# A nanobody against a Streptomyces DUF427 protein

An exposed strand offers backbone hydrogen bonds, while neighbouring rings and charged side chains call for shape and charge complementarity. This site, on a DUF427 domain-containing protein from Streptomyces, posed both problems to a nanobody.

Target sequence: MAQEHTITIDRTGEHVRVVHDGQVLAESNRPLVLRETGCPPRYYLPAEDVRLDLLTPSGTHTYCPFKGTASYWSLPNAADAVWAYPDPKPEVAGIKDHLCFYDVEVLQPDEPAGAWQCDWHDRHGQTDRFA

Starting nanobody: QVQLVESGGGLVQPGGSLRLSCAASGFTFRLIMMGWFRQDPGKEREFVAALEEDGGSTAYADSVKGRFTISRDNAKNTLYLQMNNPKPEDTAVYYCARLDAETDGTTVRFYFYWGQGTQVTVSS

Modelled complex:
Amino acid sequence: MAQEHTITIDRTGEHVRVVHDGQVLAESNRPLVLRETGCPPRYYLPAEDVRLDLLTPSGTHTYCPFKGTASYWSLPNAADAVWAYPDPKPEVAGIKDHLCFYDVEVLQPDEPAGAWQCDWHDRHGQTDRFA
Amino acid sequence: QVQLVESGGGLVQPGGSLRLSCAASGFTFRLIMMGWFRQDPGKEREFVAALEEDGGSTAYADSVKGRFTISRDNAKNTLYLQMNNPKPEDTAVYYCARLDAETDGTTVRFYFYWGQGTQVTVSS
């Protein structure tokens, strides 16, 4: 039995920022927006726009049949809250060298940096939203 | 069209072994995932192992690494899961899967094809 799942990836000029406990972890004006069946839009930020030195590498890996194997980083009070696909599947190759955070602030004039709100029990690598 | 038929499930002792087979028919070759997933009652299906068609990368869930091996016999159009040293936590219905992908401009459309499943029970 076949189930349809779709992915689109678009580079936008949106200005986005990731803040955790008052610390800016990433800021970019060239995010990729990944839209996926059953998922909220996800912002993938170029690695050069991410403060990787502030992230703690995790030993966690998960497999997504659509995107490949994800590697994770943790924040001080948020295990595995950041992920990337270092070797993504060919169909979504554009997310290579980008990191995704469970929550991203789209910047507006006068909008202050805030604490992130997220559900980092992210089901990103799960494939059973079907049927 | 695409048919996937699992076999080889059953009761196995911890520390033993079991090999699952998935006979595939009615498909055209694509360079995307074939794999194994499993499901406990009341839970979501869980990824177990994946293999690309032409002997590319393999991937395994952390919970099965070093114990399970995925393989494929292209001449027989059959996918295998060798389950060594199974644990009671491996008890589940195991599903063979094929994932197709089609690109239409900027949209990638993925389609799963699933078998009917085969029960594996690891005695406690």

Numbering runs sequentially along each chain rather than following an antibody scheme. All structures and effects on binding came from a prediction model, so they are presumably sensible estimates, but none was measured.

At the start, the binder's CDR3 paired with the target's N-terminal strand through backbone hydrogen bonds to Q3, H5 and I7. Other binder residues met target Y63, P65, F66, K89 and E91. Each variant was compared with the working design, the best up to that point.

## Y to S at position 111

Changing Y to S at position 111 was predicted to be tolerated. This CDR3 tyrosine had rested against target A2 and E4, whereas serine only grazed A2 and Q3. The ring therefore seemed dispensable, but the starting nanobody remained the working design.

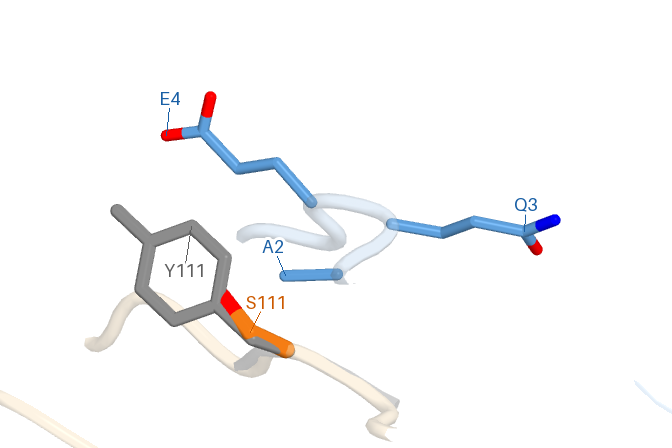
Y to S at position 111, with the old side chain in gray, the new one in orange and target A2, Q3 and E4 in blue. In every panel, a dashed line is a polar contact in that particular model; the text counts only contacts that most of the models share.

## F to L at position 110 and Y to F at position 111

With F to L at position 110 and Y to F at position 111, the modelled interaction got weaker. In CDR3, leucine kept the backbone bond to target H5 and contacts with I7 and F66, but no longer reached E91. Binder F111 touched target E4 but not A2. Elsewhere, contacts with target Y63 and P65 were lost, although binder E44 gained a salt bridge to target R129. Neither mutation could be blamed alone, and both were dropped.

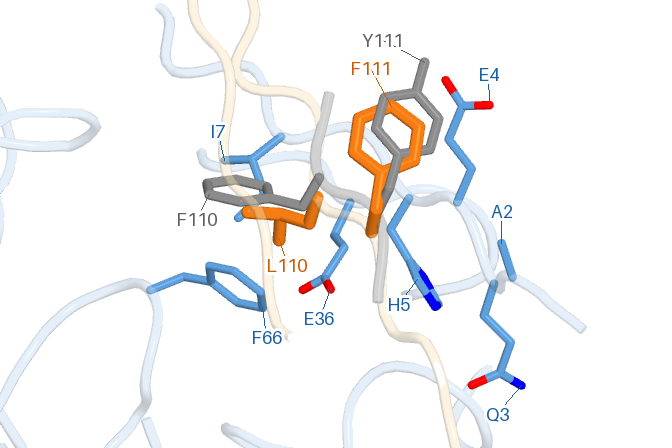
The mutations at positions 110 and 111, near target A2, E4, H5, I7 and F66.

## L to I at position 31

Replacing L with I at position 31 was predicted to be advantageous. Neither CDR1 side chain touched the target steadily. However, binder R30 gained a salt bridge to target E91, and binder I32 met E91 while A101 left it. Binder W114 also reached target F130. Isoleucine, which branches close to the backbone, may have repositioned the loop. This variant became the working design.

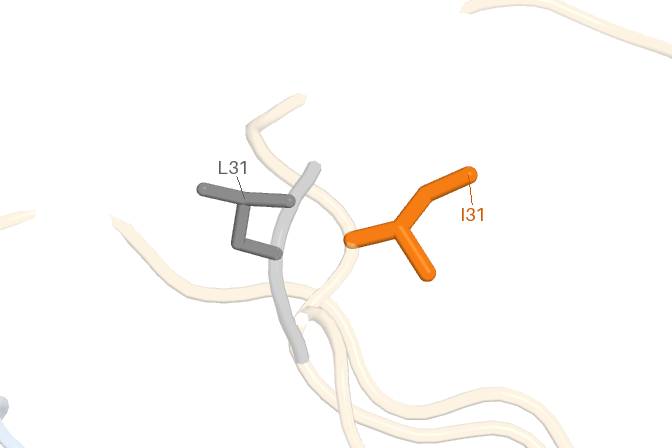
L to I at position 31, with the old binder laid onto the new pose and no target residue close enough to draw.

## F to M at position 112

F to M at position 112 was predicted to be severely damaging. This CDR3 phenylalanine had made a backbone bond to target Q3 and lain against P65, F66 and F130. The variant could not be placed reliably, so the cause was uncertain, and it was discarded.

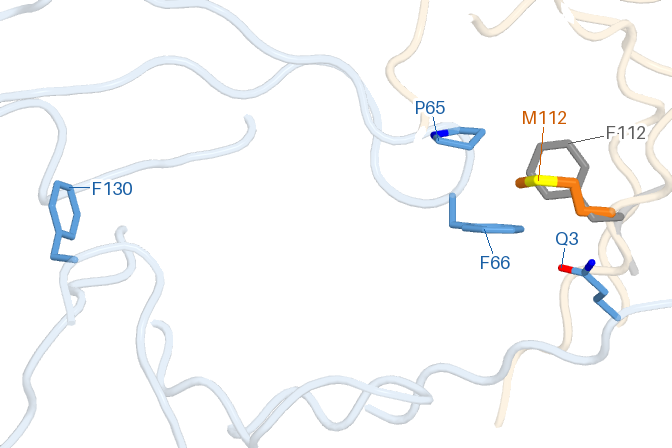
F to M at position 112, with target Q3, P65, F66 and F130.

## F to I at position 110

The variant with F to I at position 110 was expected to be a much weaker binder. Phenylalanine had nestled among target H5, I7, F66 and E91, and without it no trustworthy complex emerged. Isoleucine is also hydrophobic, so that property alone seemed insufficient. F110 stayed.

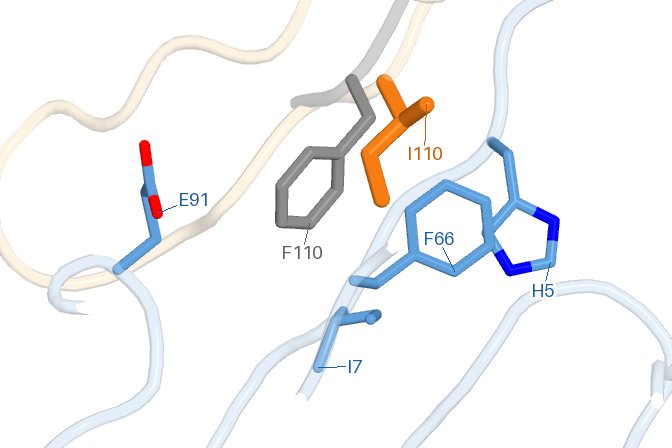
F to I at position 110, with target H5, I7, F66 and E91.

## F to H at position 110

After F to H at position 110, the modelled interaction got far weaker. No dependable binding arrangement was found. Histidine is aromatic but smaller and more polar, which may have suited target I7 and F66 poorly. The mutation was rejected.

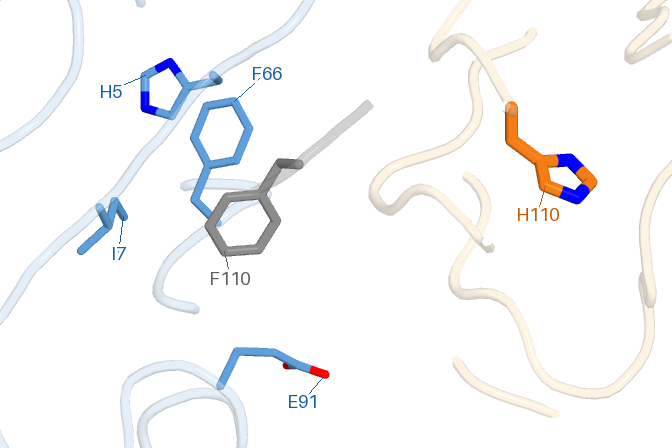
F to H at position 110, laid onto the earlier pose beside target H5, I7, F66 and E91.

## F to W at position 110

Substituting W for F at position 110 was predicted to be highly damaging. The binder's placement became uncertain, perhaps because the double ring was too bulky for the space between target H5, I7, F66 and E91. The working design was unchanged.

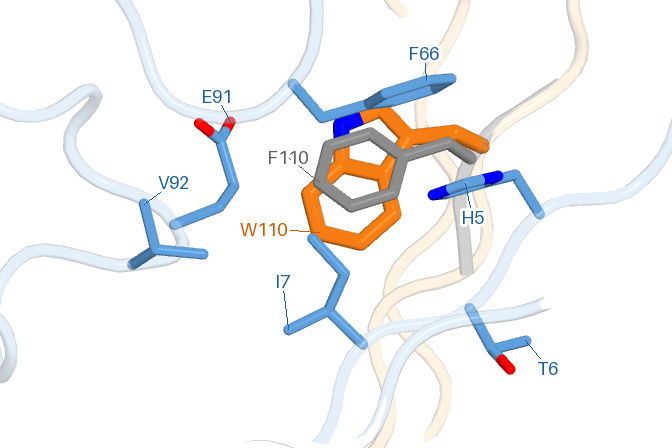
F to W at position 110, with target H5, T6, I7, F66, E91 and V92.

## T to H at position 107 and F to S at position 110

Combining T to H at position 107 with F to S at position 110 gave what was expected to be a far weaker binder. In CDR3, T107 had touched target T6 and T8, but the variant had no credible pose to compare. Losing the F110 ring was a plausible cause, although histidine's effect was not isolated. Neither mutation was kept.

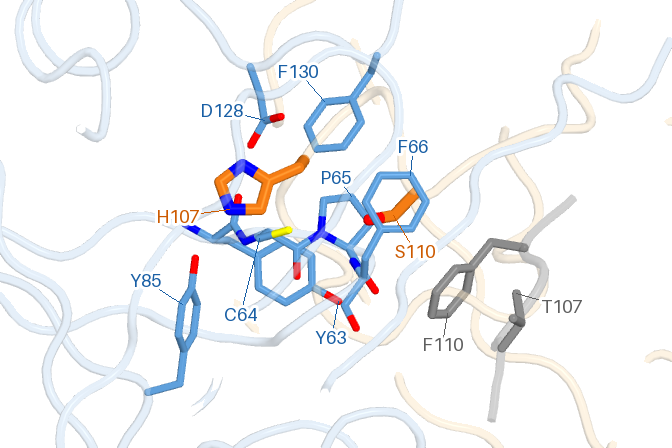
The mutations at positions 107 and 110, laid onto the earlier pose with target Y63, P65, F66 and F130 among the residues drawn.

## D to R at position 54 and Y to T at position 111

With D to R at position 54 and Y to T at position 111, the modelled interaction got stronger. The CDR2 aspartate had made no steady contact, whereas arginine lay against target P90 and formed a salt bridge with E91. Threonine merely brushed target A2, Q3 and E4.

Binder A101 returned to target E91 and binder W114 gained a hydrogen bond to target Q3, while binder R30 and R109 lost their salt bridges to target E91 and E4. Removing a negative charge near E91 made chemical sense, but credit could not be divided. Both mutations entered the working design.

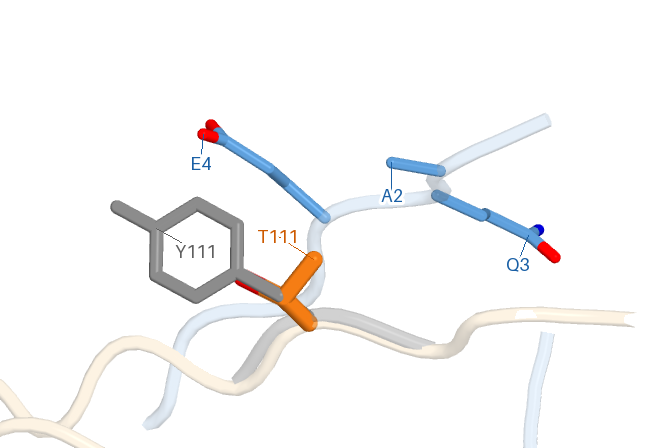
Y to T at position 111, with target A2, Q3 and E4.

## R to K at position 54

R to K at position 54 was predicted to be tolerated. Lysine kept the positive charge but lost steady contact with target P90 and E91, suggesting that the salt bridge itself was not essential. With no clear gain, R54 was retained.

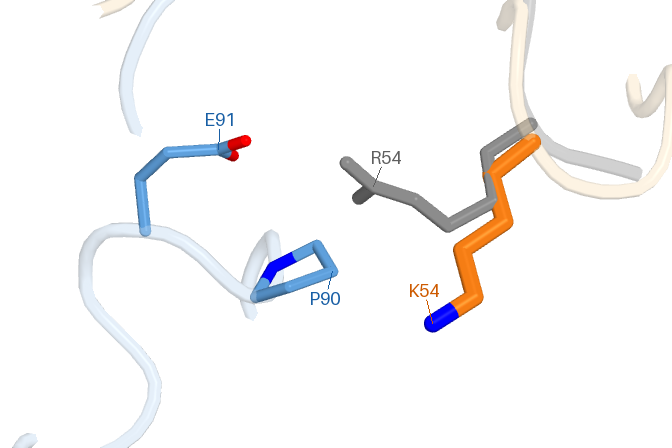
R to K at position 54, with target P90 and E91.

## F to V at position 110

Changing F to V at position 110 made the modelled interaction much weaker. The binder could not be located with confidence. Short, branched valine probably could not span target H5, I7, F66 and E91 as the flat ring had, and it was not adopted.

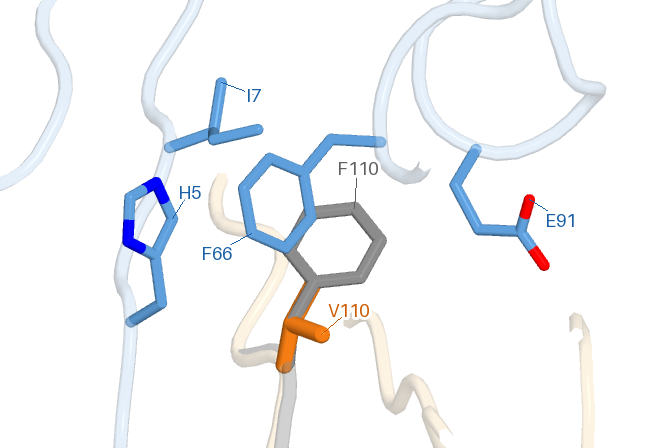
F to V at position 110, with target H5, I7, F66 and E91.

## A to R at position 50 and E to Q at position 52

Together, A to R at position 50 and E to Q at position 52 were predicted to be very damaging. In CDR2, A50 had sat against target Y63, while E52 hydrogen-bonded to Y63 and formed a salt bridge with K89. Arginine may have crowded the tyrosine, and glutamine removed the charge that complemented the lysine. No reliable structure emerged to distinguish these explanations, and the pair was dropped.

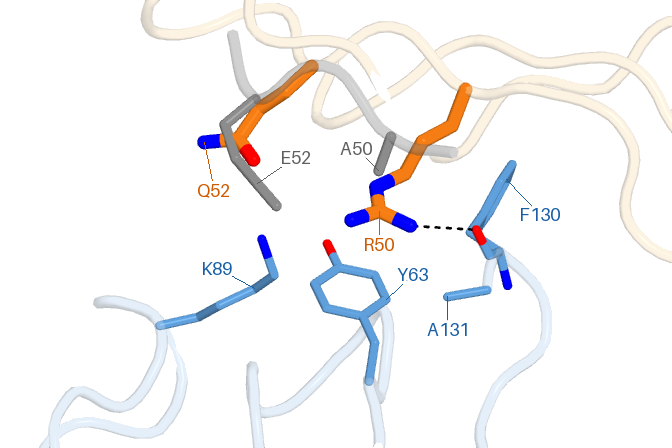
The mutations at positions 50 and 52, with target Y63, K89, F130 and A131.

## F to M at position 112, alongside R54 and T111

On this working design, F to M at position 112 was predicted to be advantageous. Methionine kept the backbone bond to target Q3 and the contact with P65, but gave up F66 and F130, so the contacts did not explain the gain. The same mutation had been severely damaging in the prediction made before binder R54 and T111 were present, suggesting a dependence on context. M112 joined the working design.

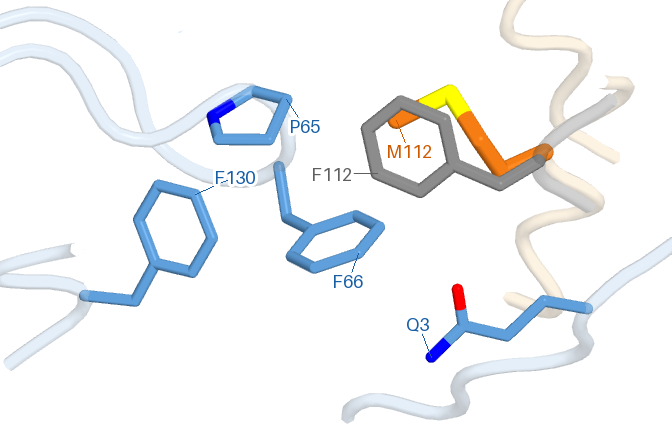
F to M at position 112, with target Q3, P65, F66 and F130.

## M to I at position 33

The variant with M to I at position 33 was expected to be a much weaker binder. This CDR1 methionine had only skimmed target Y63, P65 and K89. Isoleucine pressed more closely on P65 and K89, but binder E52 lost its hydrogen bond to Y63. The branched side chain may have disturbed that neighbouring arrangement, and M33 stayed.

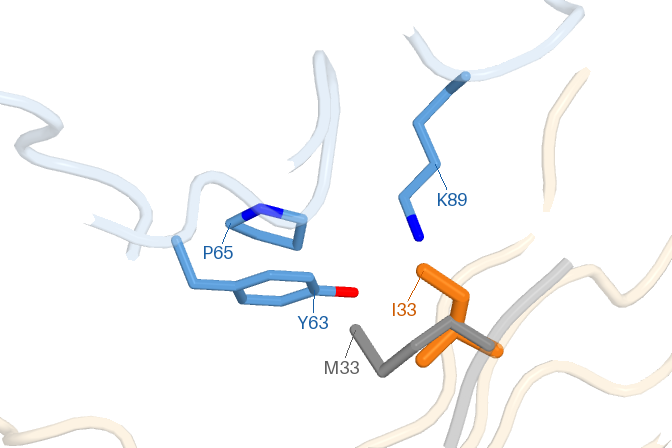
M to I at position 33, with target Y63, P65 and K89.

## R to A at position 109 and Y to E at position 113

With R to A at position 109 and Y to E at position 113, the modelled interaction got far weaker. In CDR3, arginine had lain against target T6, whereas alanine scarcely reached H5 and T6. Glutamate still touched target A2, as tyrosine had. Lost surface or a more negative charge near target E4 might have contributed, but neither mutation was tested alone. Both were rejected.

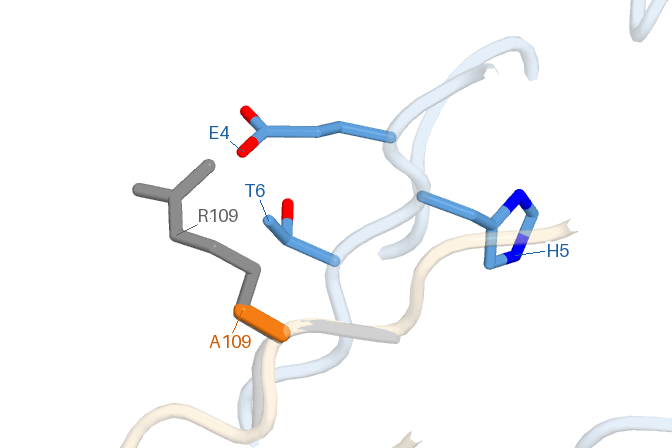
R to A at position 109, with target E4, H5 and T6.

## T to I at position 106

T to I at position 106 was predicted to be tolerated. This CDR3 threonine had lightly touched target I7 through D10, and isoleucine only grazed I7 and T8. Extra hydrophobicity apparently offered little at this edge, so T106 remained.

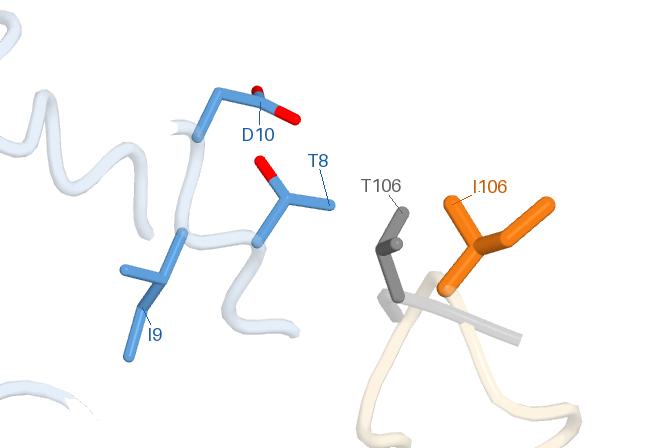
T to I at position 106, with target T8, I9 and D10.

## Y to G at position 113

Replacing Y with G at position 113 was predicted to be severely damaging. Tyrosine had covered target A2, and the variant yielded no dependable complex. Glycine removed that cover and may also have loosened the end of CDR3. Y113 was kept.

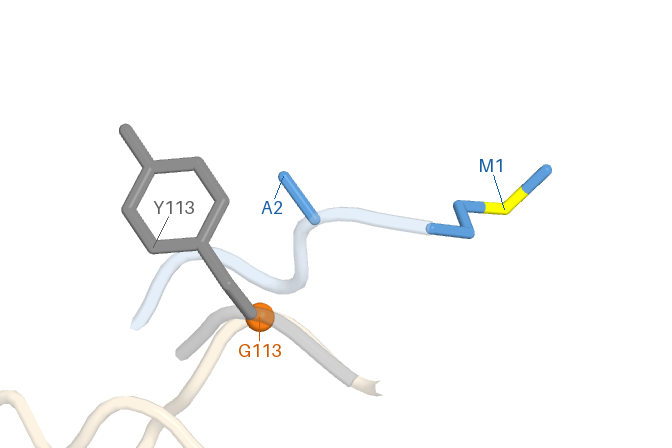
Y to G at position 113, laid onto the earlier pose beside target M1 and A2.

## The final design and what the target favors

The best design carried L to I at position 31, D to R at 54, Y to T at 111 and F to M at 112. It was expected to be a far stronger binder than the start, and its interface was modelled with confidence.

Final nanobody: QVQLVESGGGLVQPGGSLRLSCAASGFTFRIIMMGWFRQDPGKEREFVAALEERGGSTAYADSVKGRFTISRDNAKNTLYLQMNNPKPEDTAVYYCARLDAETDGTTVRFTMYWGQGTQVTVSS

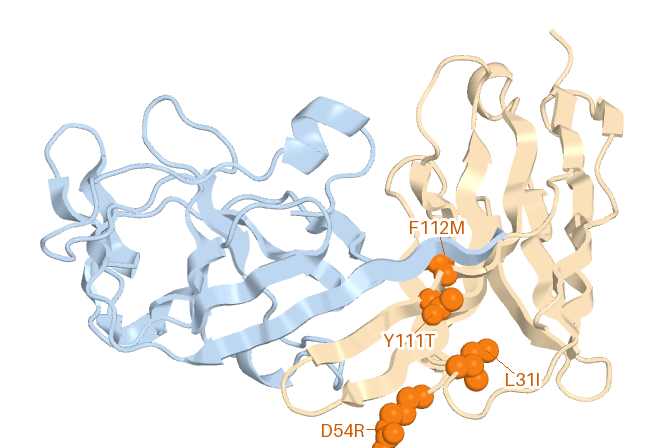
The final complex, with the target pale blue, the binder pale orange and the mutated side chains as orange spheres.

The predictions favored a CDR3 whose V108, F110 and M112 paired backbone to backbone with target I7, H5 and Q3. Position 110 needed phenylalanine, since every variant replacing it fared worse. Position 111 accepted small polar side chains, and 106 accepted threonine or isoleucine. Methionine at 112 was favored only alongside R54 and T111.

Around target Y63 and K89, the favored binder kept F47, small A50 and A59, acidic E52 and unbranched M33, while hydrophobic L99 covered target P65 and F66. Near target E91, the predictions favored isoleucine at binder position 31 and accepted either arginine or lysine at 54. They argued against isoleucine at 33, glycine at 113, and the paired mutations tried at 50 and 52 and at 109 and 113.